Review of a minibinder against a Borreliella DUF228 domain-containing protein

Target sequence: MGYPYKRGVKRVIQEAQDNQNHYEPHVEAGGGEDLYGICIDIDEFSKTATIVPITNNFEGYLVAKDSTVKTKDKLVFNKDGALEKVTGTPNKATINATALSDAKQISNEVYLVKVAVFGNKAMSRN

Starting binder sequence: MRPPRTEEEARALVRRYPDLLDLQIIRDQRGNRYPVITPRDPDSRDGLGPLYVGPPNLIRIPYRR

Modelled complex:
């Protein structure tokens, strides 16, 4: 799984029996049912990501899967944490974002899209 | 360099360097707005990081590449 910066992330908790001391949770790029939040910053020195929880609203640039994302598309974070266009008959609870721009290629195989991400109101009462 | 202190200053900075910087807006559960400037390139390794204090509920957690 890839570098999480500007992607959706999943939280991974290894079974921490290896050293018998504690659990070491971390994040990786991810989405779907495993979506934990959005990575907006990394510190490569400490190997630490800064995550916006899925309960926050967010507006900004995130990684798109490819150039097919267009303004006003409804988007989800895929298993790689990239935003992709929703197809088929989506439930409103499965839509993560709305595109505010077309996806723009910024380098080889890297696309960004401006999006609005609305917090998951269905889960606010945990 | 001095970090921007308002959303207006953050937008002005990003506008000056649009190929290098992105403006991200985070809203907390009270609706307060927190502008954050981040390097545009998702593969950046320069460690620029956010130029201001974000909302208190951001999560800091290890990552793997």
């Amino acid at each position: 799984m890839g570098y999480p910066y500007k992607r959706g992330v999943k939280r991974v908790i290894q079974e921490a029996q290896d050293n018998q001391n504690h659990y070491e949770p971390h994040v990786e790029a991810g989405g779907g049912e495993d979506l934990y939040g959005i990575c907006i910053d990394i510190d490569e020195f400490s190997k630490t990501a800064t995550i916006v929880p899925i309960t926050n609203n967010f507006e900004g640039y995130l990684v798109a899967k490819d150039s097919t994302v267009k303004t006003k598309d409804k988007l989800v974070f895929n298993k790689d944490g990239a935003l992709e266009k929703v197809t088929g008959t989506p439930n409103k609870a499965t839509i993560n974002a709305t595109a505010l721009s077309d996806a723009k290629q910024i380098s080889n195989e890297v696309y960004l899209v401006k999006v609005a991400v609305f917090g998951n109101k269905a889960m606010s009462r945990n | 360099m001095r970090p921007p202190r308002t959303e207006e200053e953050a937008r002005a900075l990003v506008r000056r360097y649009p190929d290098l910087l992105d403006l991200q807006i985070i809203r907390d559960q009270r609706g307060n707005r927190y502008p954050v400037i981040t390097p545009r390139d998702p593969d950046s390794r320069d460690g620029l990081g956010p130029l201001y204090v974000g909302p208190p509920n951001l999560i800091r957690i290890p990552y793997r590449r």

The site on this DUF228 protein consisted mostly of strands, bordered by an N-terminal loop. The 65-residue binder paired its first strand with the target backbone at Asn57 and Glu59. Its second strand lay by target Tyr5, Lys6 and Ile40, while its third strand and tail paired with target Val27, Lys47, Ala49 and Ile51. Every structure and binding outcome here came from prediction, not measurement. Each mutant was built on the best design so far, called the reference.

The first mutant, p.Pro62Leu, replaced a third-strand proline that rested against target His26 and paired with the backbone of Val27. In the model, it appeared to leave binding unaffected. Leucine kept both contacts and reached target Glu24 and Lys47, but binder Pro42 lost some packing, which may have offset the gain. The starting design remained the reference.

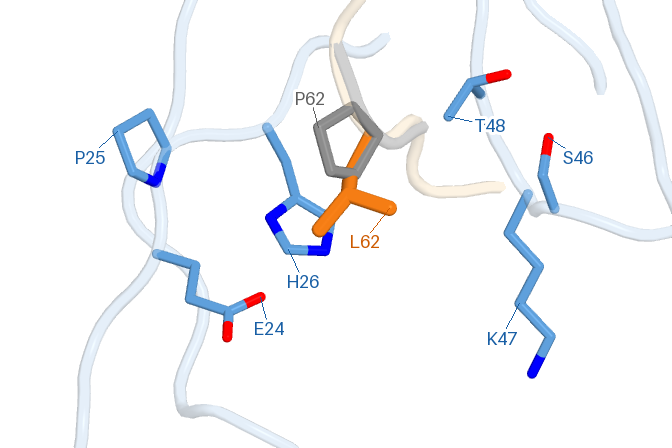
The p.Pro62Leu substitution, with the old side chain in gray, the new one in orange and target residues, including Glu24, His26 and Lys47, in blue. Throughout, dashed lines are the polar contacts of just the one model drawn; some don't hold up in repeat predictions, and the text doesn't count them.

The same proline beside target His26 was changed in p.Pro62Ile. Versus the reference, this mutant was predicted to be about as good a binder, and it was not kept. Isoleucine reproduced the proline's contacts, suggesting that backbone pairing mattered more here than side-chain shape.

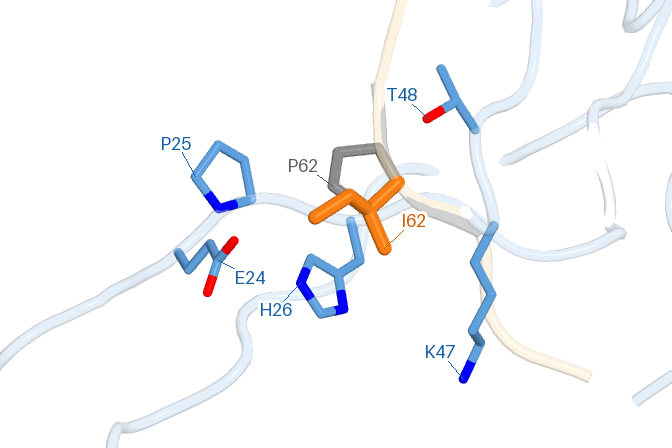
The p.Pro62Ile substitution near target Glu24, His26 and Lys47.

Next, p.Asp22Glu was combined with p.Pro39Leu. First-strand Asp22 formed a salt bridge with target Lys6 and touched Tyr61, while second-strand Pro39 made backbone hydrogen bonds to target Tyr5 and Lys6. Following these substitutions, predicted binding was essentially unaltered, and neither was retained. Both new residues kept the old contacts, as might be expected from a conserved charge and bonds made through the backbone.

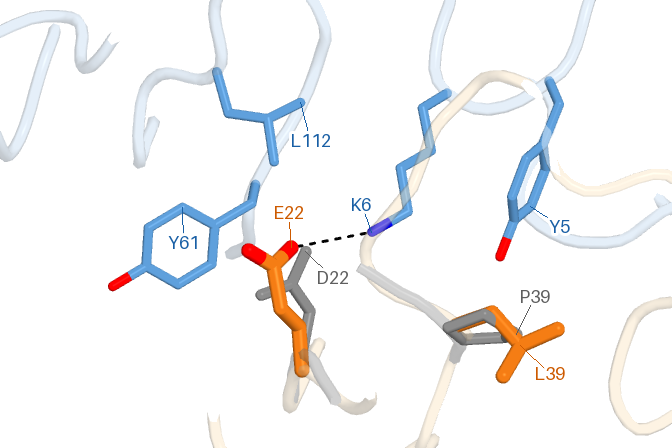
The p.Asp22Glu and p.Pro39Leu substitutions with target Tyr5, Lys6, Tyr61 and Leu112.

The substitution p.Gly49Asp put an acid at a binder loop position that had no lasting contact with the target. Modeled binding appeared unaffected, so glycine stayed. The aspartate found no stable partner either, perhaps because nearby target Asp41 carried the same charge.

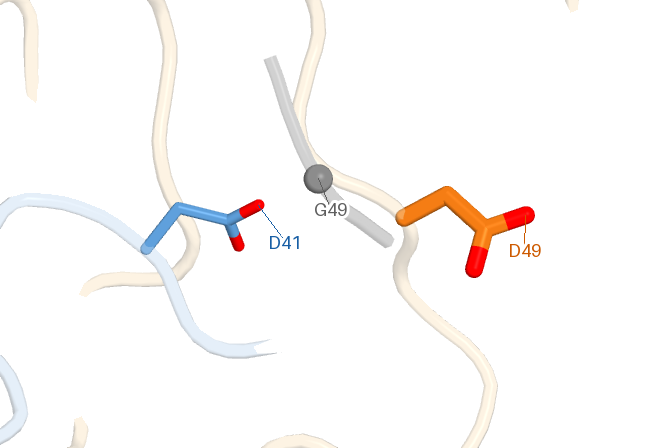
The p.Gly49Asp substitution and target Asp41.

In p.Leu58Glu, the residue replaced was a loop leucine lying against target Thr50 and Val52. Compared with the reference, the mutant was predicted to be the weaker binder and was dropped. It could not be placed reliably on the target, so its contacts were unknown. A charge probably suited the nonpolar surface of Val52 poorly.

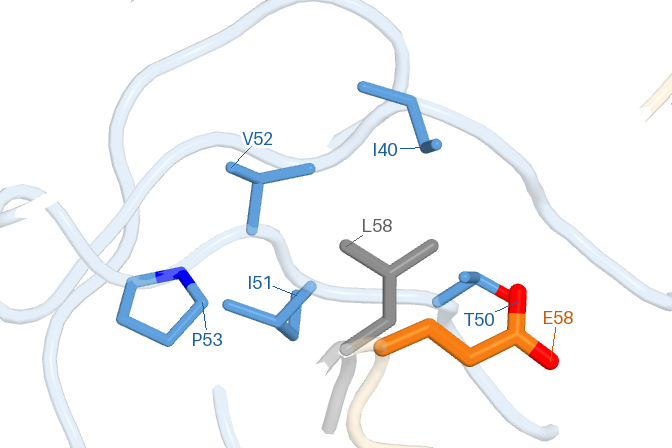
The p.Leu58Glu substitution near target Ile40, Thr50 and Val52.

With p.Gly49Pro, the unengaged loop glycine became a much more rigid residue. After this substitution, computed binding was about the same, and the reference stood. Proline also made no persistent contact, so stiffening this point in the loop seemed to matter little.

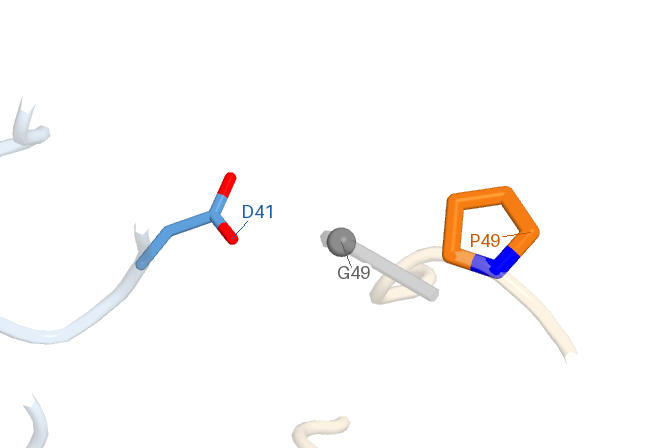
The p.Gly49Pro substitution and target Asp41.

The mutant p.Pro39His altered the proline whose backbone bonded to target Tyr5 and Lys6. As modeled, it appeared to enhance binding, and it became the reference. Histidine preserved those bonds and also packed against Tyr5. Leucine at this position had not done so, which suggested a benefit from setting a flat ring against the tyrosine. Elsewhere, binder Tyr63 gained contact with target Val27, and binder Ile26 lost contact with target Phe58.

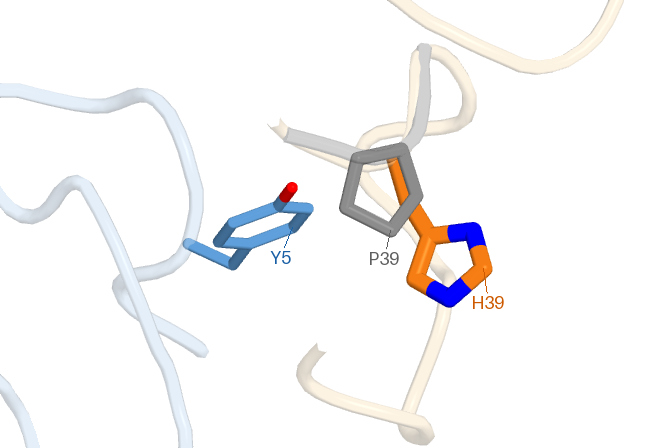
The p.Pro39His substitution beside target Tyr5.

On the first strand, p.Leu23Asp replaced a leucine that only grazed target Glu59, Gly60 and Tyr61. Against the reference, this was predicted to be a far weaker binder, and leucine was kept. No dependable bound arrangement emerged, and the leucine's faint contacts did not explain so large a loss. Aspartate is a poor strand former and may have disturbed the binder's fold or its pairing edge.

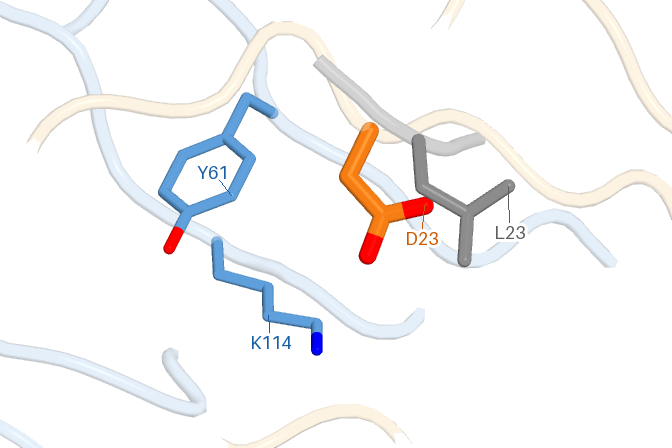
The p.Leu23Asp substitution with target Tyr61 and Lys114.

The substitution p.Pro42Arg changed a loop proline nestled against target Lys6, Val63, Val110 and Leu112. Following it, predicted binding was reduced, and the mutant was set aside. Arginine touched target Met1 and Tyr3 instead, and binder His39 lost its packing against target Tyr5. The long, charged side chain was probably a poor match for the largely hydrophobic patch it had left.

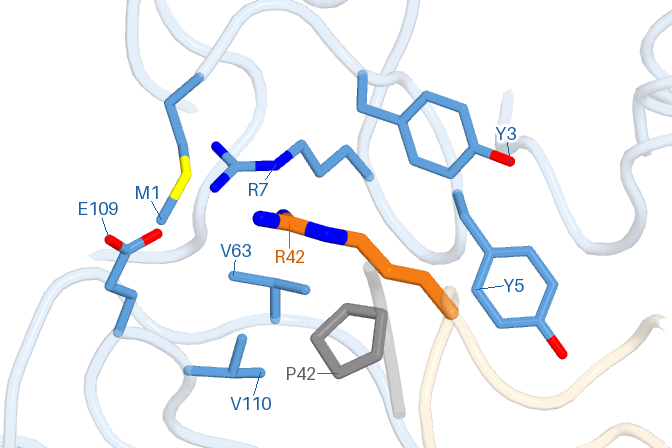
The p.Pro42Arg substitution among target Met1, Tyr3, Val63 and Val110.

The mutant p.Pro42Met presented a flexible, nonpolar side chain to the same target patch. In the model it appeared to impair binding, so proline stayed. Methionine touched target Tyr5, Lys6 and Val110 but missed Val63 and Leu112, and binder His39 again lost its Tyr5 packing. Taken with the arginine result, this suggested that the loop depended on proline's compact, constrained ring more than on hydrophobicity alone.

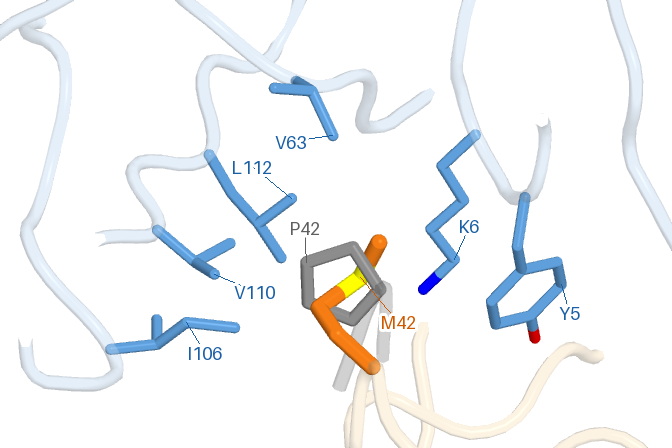
The p.Pro42Met substitution among target Tyr5, Lys6, Val63, Val110 and Leu112.

The next mutant paired p.Gln24Trp with p.Arg40Ile. First-strand Gln24 lay against target Phe58 and Gly60 and hydrogen-bonded to the Tyr61 backbone. Binder loop residue Arg40 made a backbone bond to target Lys6 and touched Leu112, close to the like charge of Lys104. With both substitutions, computed binding was greatly reduced, and neither was kept. Tryptophan added packing with target Ile38 and Leu62 but gave up the hydrogen bond, while isoleucine only brushed Lys6 and Leu112. Lost polar anchoring was a plausible cause, though neither substitution could be singled out.

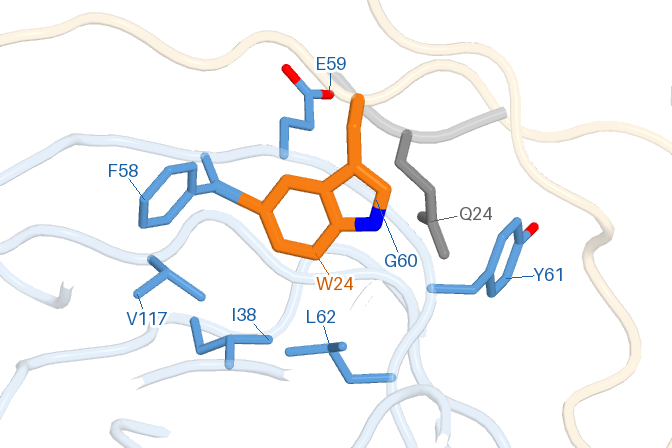
The p.Gln24Trp substitution with target Ile38, Phe58, Gly60, Tyr61 and Leu62.

Another pair, p.Pro50Ala and p.Arg65His, changed a loop proline and the terminal arginine, which lightly touched target Asp41 and Tyr3, respectively. Following these substitutions, predicted binding was enhanced, and both entered the reference. Ala50 packed against target Asp41 and made a backbone hydrogen bond to it, possibly using the amide hydrogen that proline lacks. His65 settled against the target's aromatic Tyr3. Either or both could have supplied the gain.

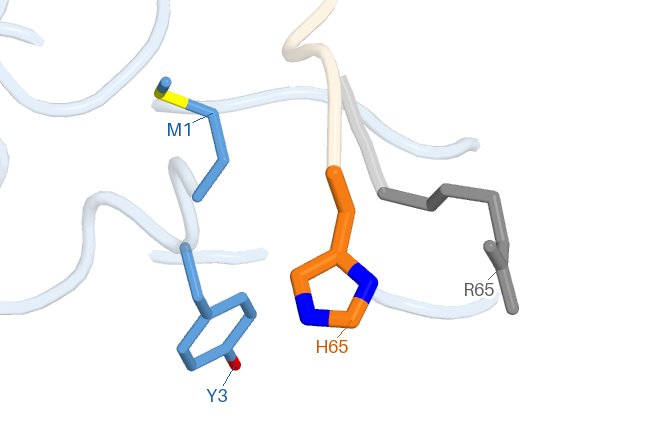
The p.Arg65His substitution beside target Met1 and Tyr3.

The substitution p.Asp28Glu lengthened a first-strand acid in marginal contact with target Asn56. When modeled, it appeared to impair binding and was discarded. Glutamate made no closer contact, while neighboring binder Arg27 lost its backbone bond to Asn56 and binder Pro42 and Arg45 lost some packing. The shorter aspartate may have helped hold the local backbone in position.

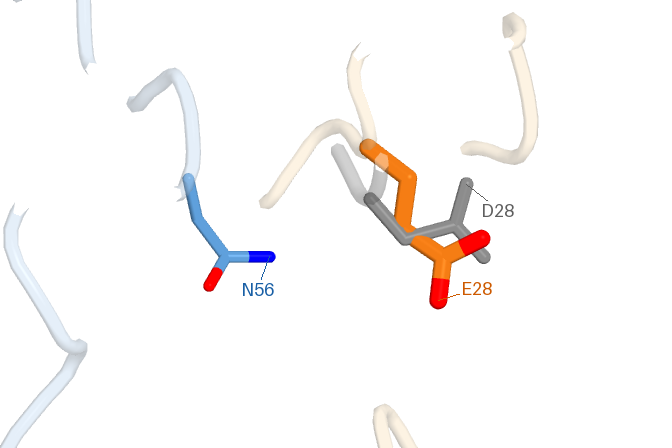
The p.Asp28Glu substitution and target Asn56.

In the binder's tail, p.Tyr63Lys replaced a tyrosine surrounded by target Tyr3, Pro4, Val27, Ile42, Lys47, Thr48 and Ala49. It also hydrogen-bonded to target Glu44 and paired with the Lys47 backbone. Versus the reference, the mutant was predicted to bind far more weakly, so tyrosine remained. Its placement on the target was too uncertain to assign contacts. A slender, charged lysine probably could not fill the space occupied by the broad ring.

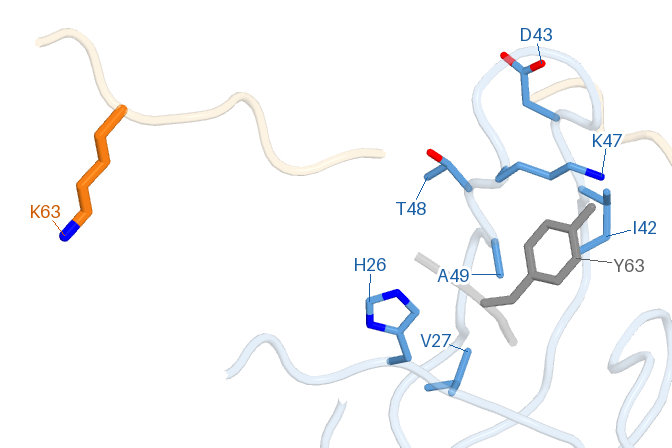
The p.Tyr63Lys mutant laid onto the earlier design's pose, with target Val27, Ile42, Lys47, Thr48 and Ala49.

The substitutions p.Arg33Asn and p.Arg60His came together. Second-strand Arg33 skimmed target Glu59, and third-strand Arg60 lay across target Thr48 and Thr50, hydrogen-bonding to the latter. After the change, computed binding was reduced, and the reference stood. Asn33 had no stable contact, His60 kept only Thr50, and binder Ala50 lost its hold on target Asp41, although binder Gly49 gained a backbone bond there. Reduced reach or lost positive charge may have contributed, but the two substitutions could not be separated.

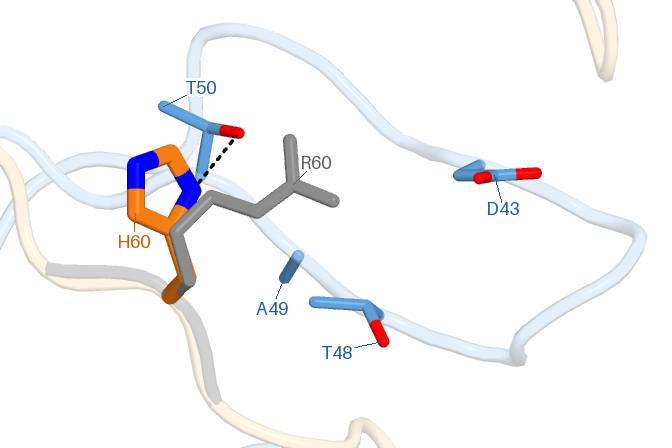
The p.Arg60His substitution near target Asp43, Thr48 and Thr50.

The mutant p.Arg64Met replaced a tail arginine that touched target Val12 and His26, hydrogen-bonded to Gln14 and formed a salt bridge with Glu28. In the model, it appeared to leave binding unaffected and was not adopted. Methionine packed against all of these residues and preserved the backbone pairing with target Val27. Its packing may have compensated for the missing polar bonds.

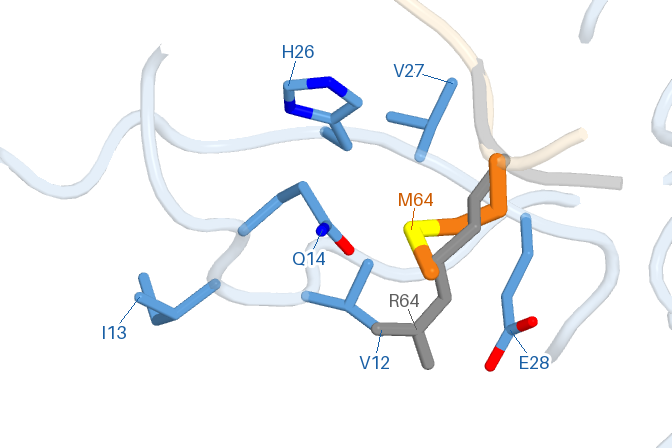
The p.Arg64Met substitution with target Val12, Gln14, His26 and Glu28.

Next came p.Arg27Trp with p.Leu48Glu. First-strand Arg27 made backbone bonds to target Asn56 and Asn57 and rested on Asn57, whereas binder loop residue Leu48 had no lasting target contact. Relative to the reference, this was predicted to be the weaker binder, and it was dropped. Tryptophan kept the bonds and added packing with target Phe58 and Glu59, Glu48 stayed unengaged, and binder Arg60 lost contact with target Thr48. These contacts did not clearly explain the loss, though a more negative binder may have suited the site's acidic residues less well.

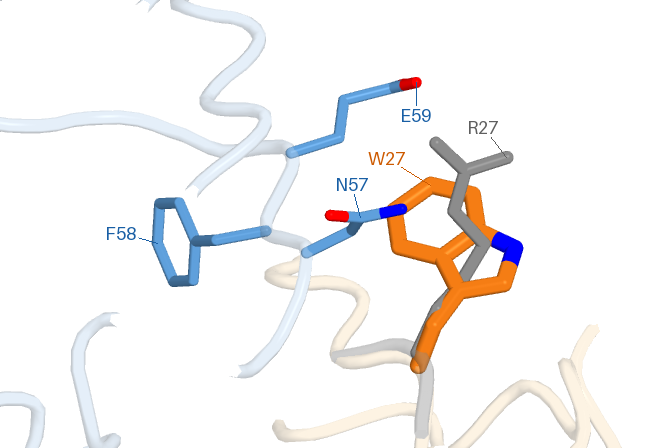
The p.Arg27Trp substitution beside target Asn57, Phe58 and Glu59.

The substitution p.Gly49Arg changed the loop glycine, which by then lay in faint contact with target Asp41. Following it, predicted binding was enhanced, and the mutant became the reference. Arginine packed against target Asp41 and Asp43 and formed salt bridges with both. Length and positive charge probably supplied what aspartate and proline had not, although those had been tested while binder position 50 was still proline.

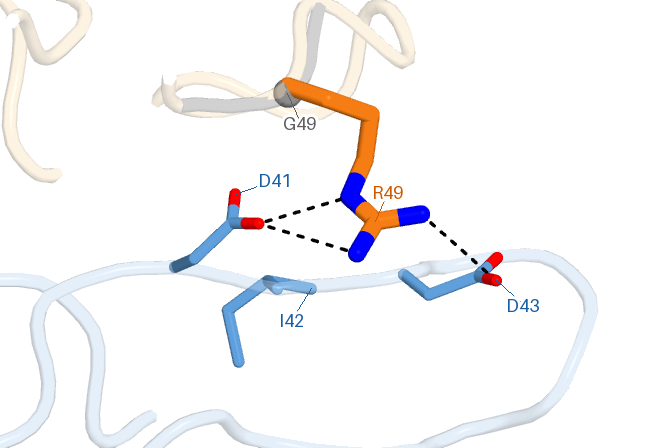
The p.Gly49Arg substitution with target Asp41, Ile42 and Asp43.

The best design overall carried p.Pro39His, p.Gly49Arg, p.Pro50Ala and p.Arg65His. It was predicted to bind far better than the starting design, and its interface was modeled with confidence.

Final binder sequence: MRPPRTEEEARALVRRYPDLLDLQIIRDQRGNRYPVITHRDPDSRDGLRALYVGPPNLIRIPYRH

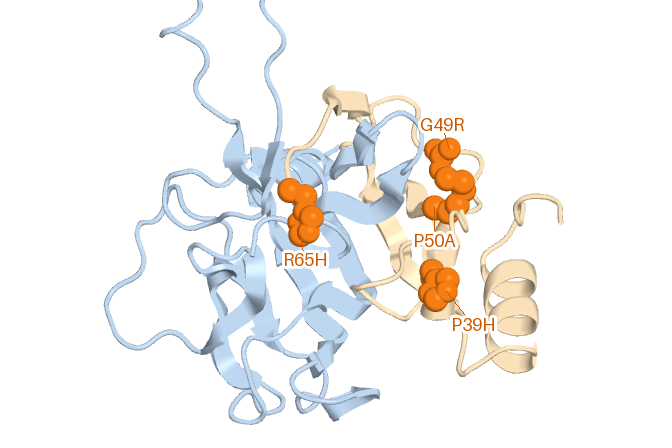
The whole final complex, with the target in pale blue, the binder in pale orange and side chains that differ from the start as orange spheres.

The predictions favored a binder that paired its backbone with the target through positions 25, 27, 59 and 61 to 64, supported by well-fitted side chains. These included aromatic Tyr63 among target Pro4, Val27 and Ile42, nonpolar Leu58 over target Val52, and compact Pro42 against target Val63, Val110 and Leu112. Binder Leu23 and Asp28 were worth preserving despite little direct contact. Gains came from a histidine ring at binder position 39 against target Tyr5, a long cation at 49 facing target Asp41 and Asp43, and Ala50 and His65 as a pair. Binder positions 62 and 64 tolerated the nonpolar replacements tried.

The predictions disfavored acids at binder positions 23 and 58, lysine at 63, a longer acid at 28 and long, flexible side chains at 42. Less certainly, because the evidence came from paired substitutions, they also argued against giving up the hydrogen-bonding Gln24 or the binder's arginines at 27, 33, 40 and 60.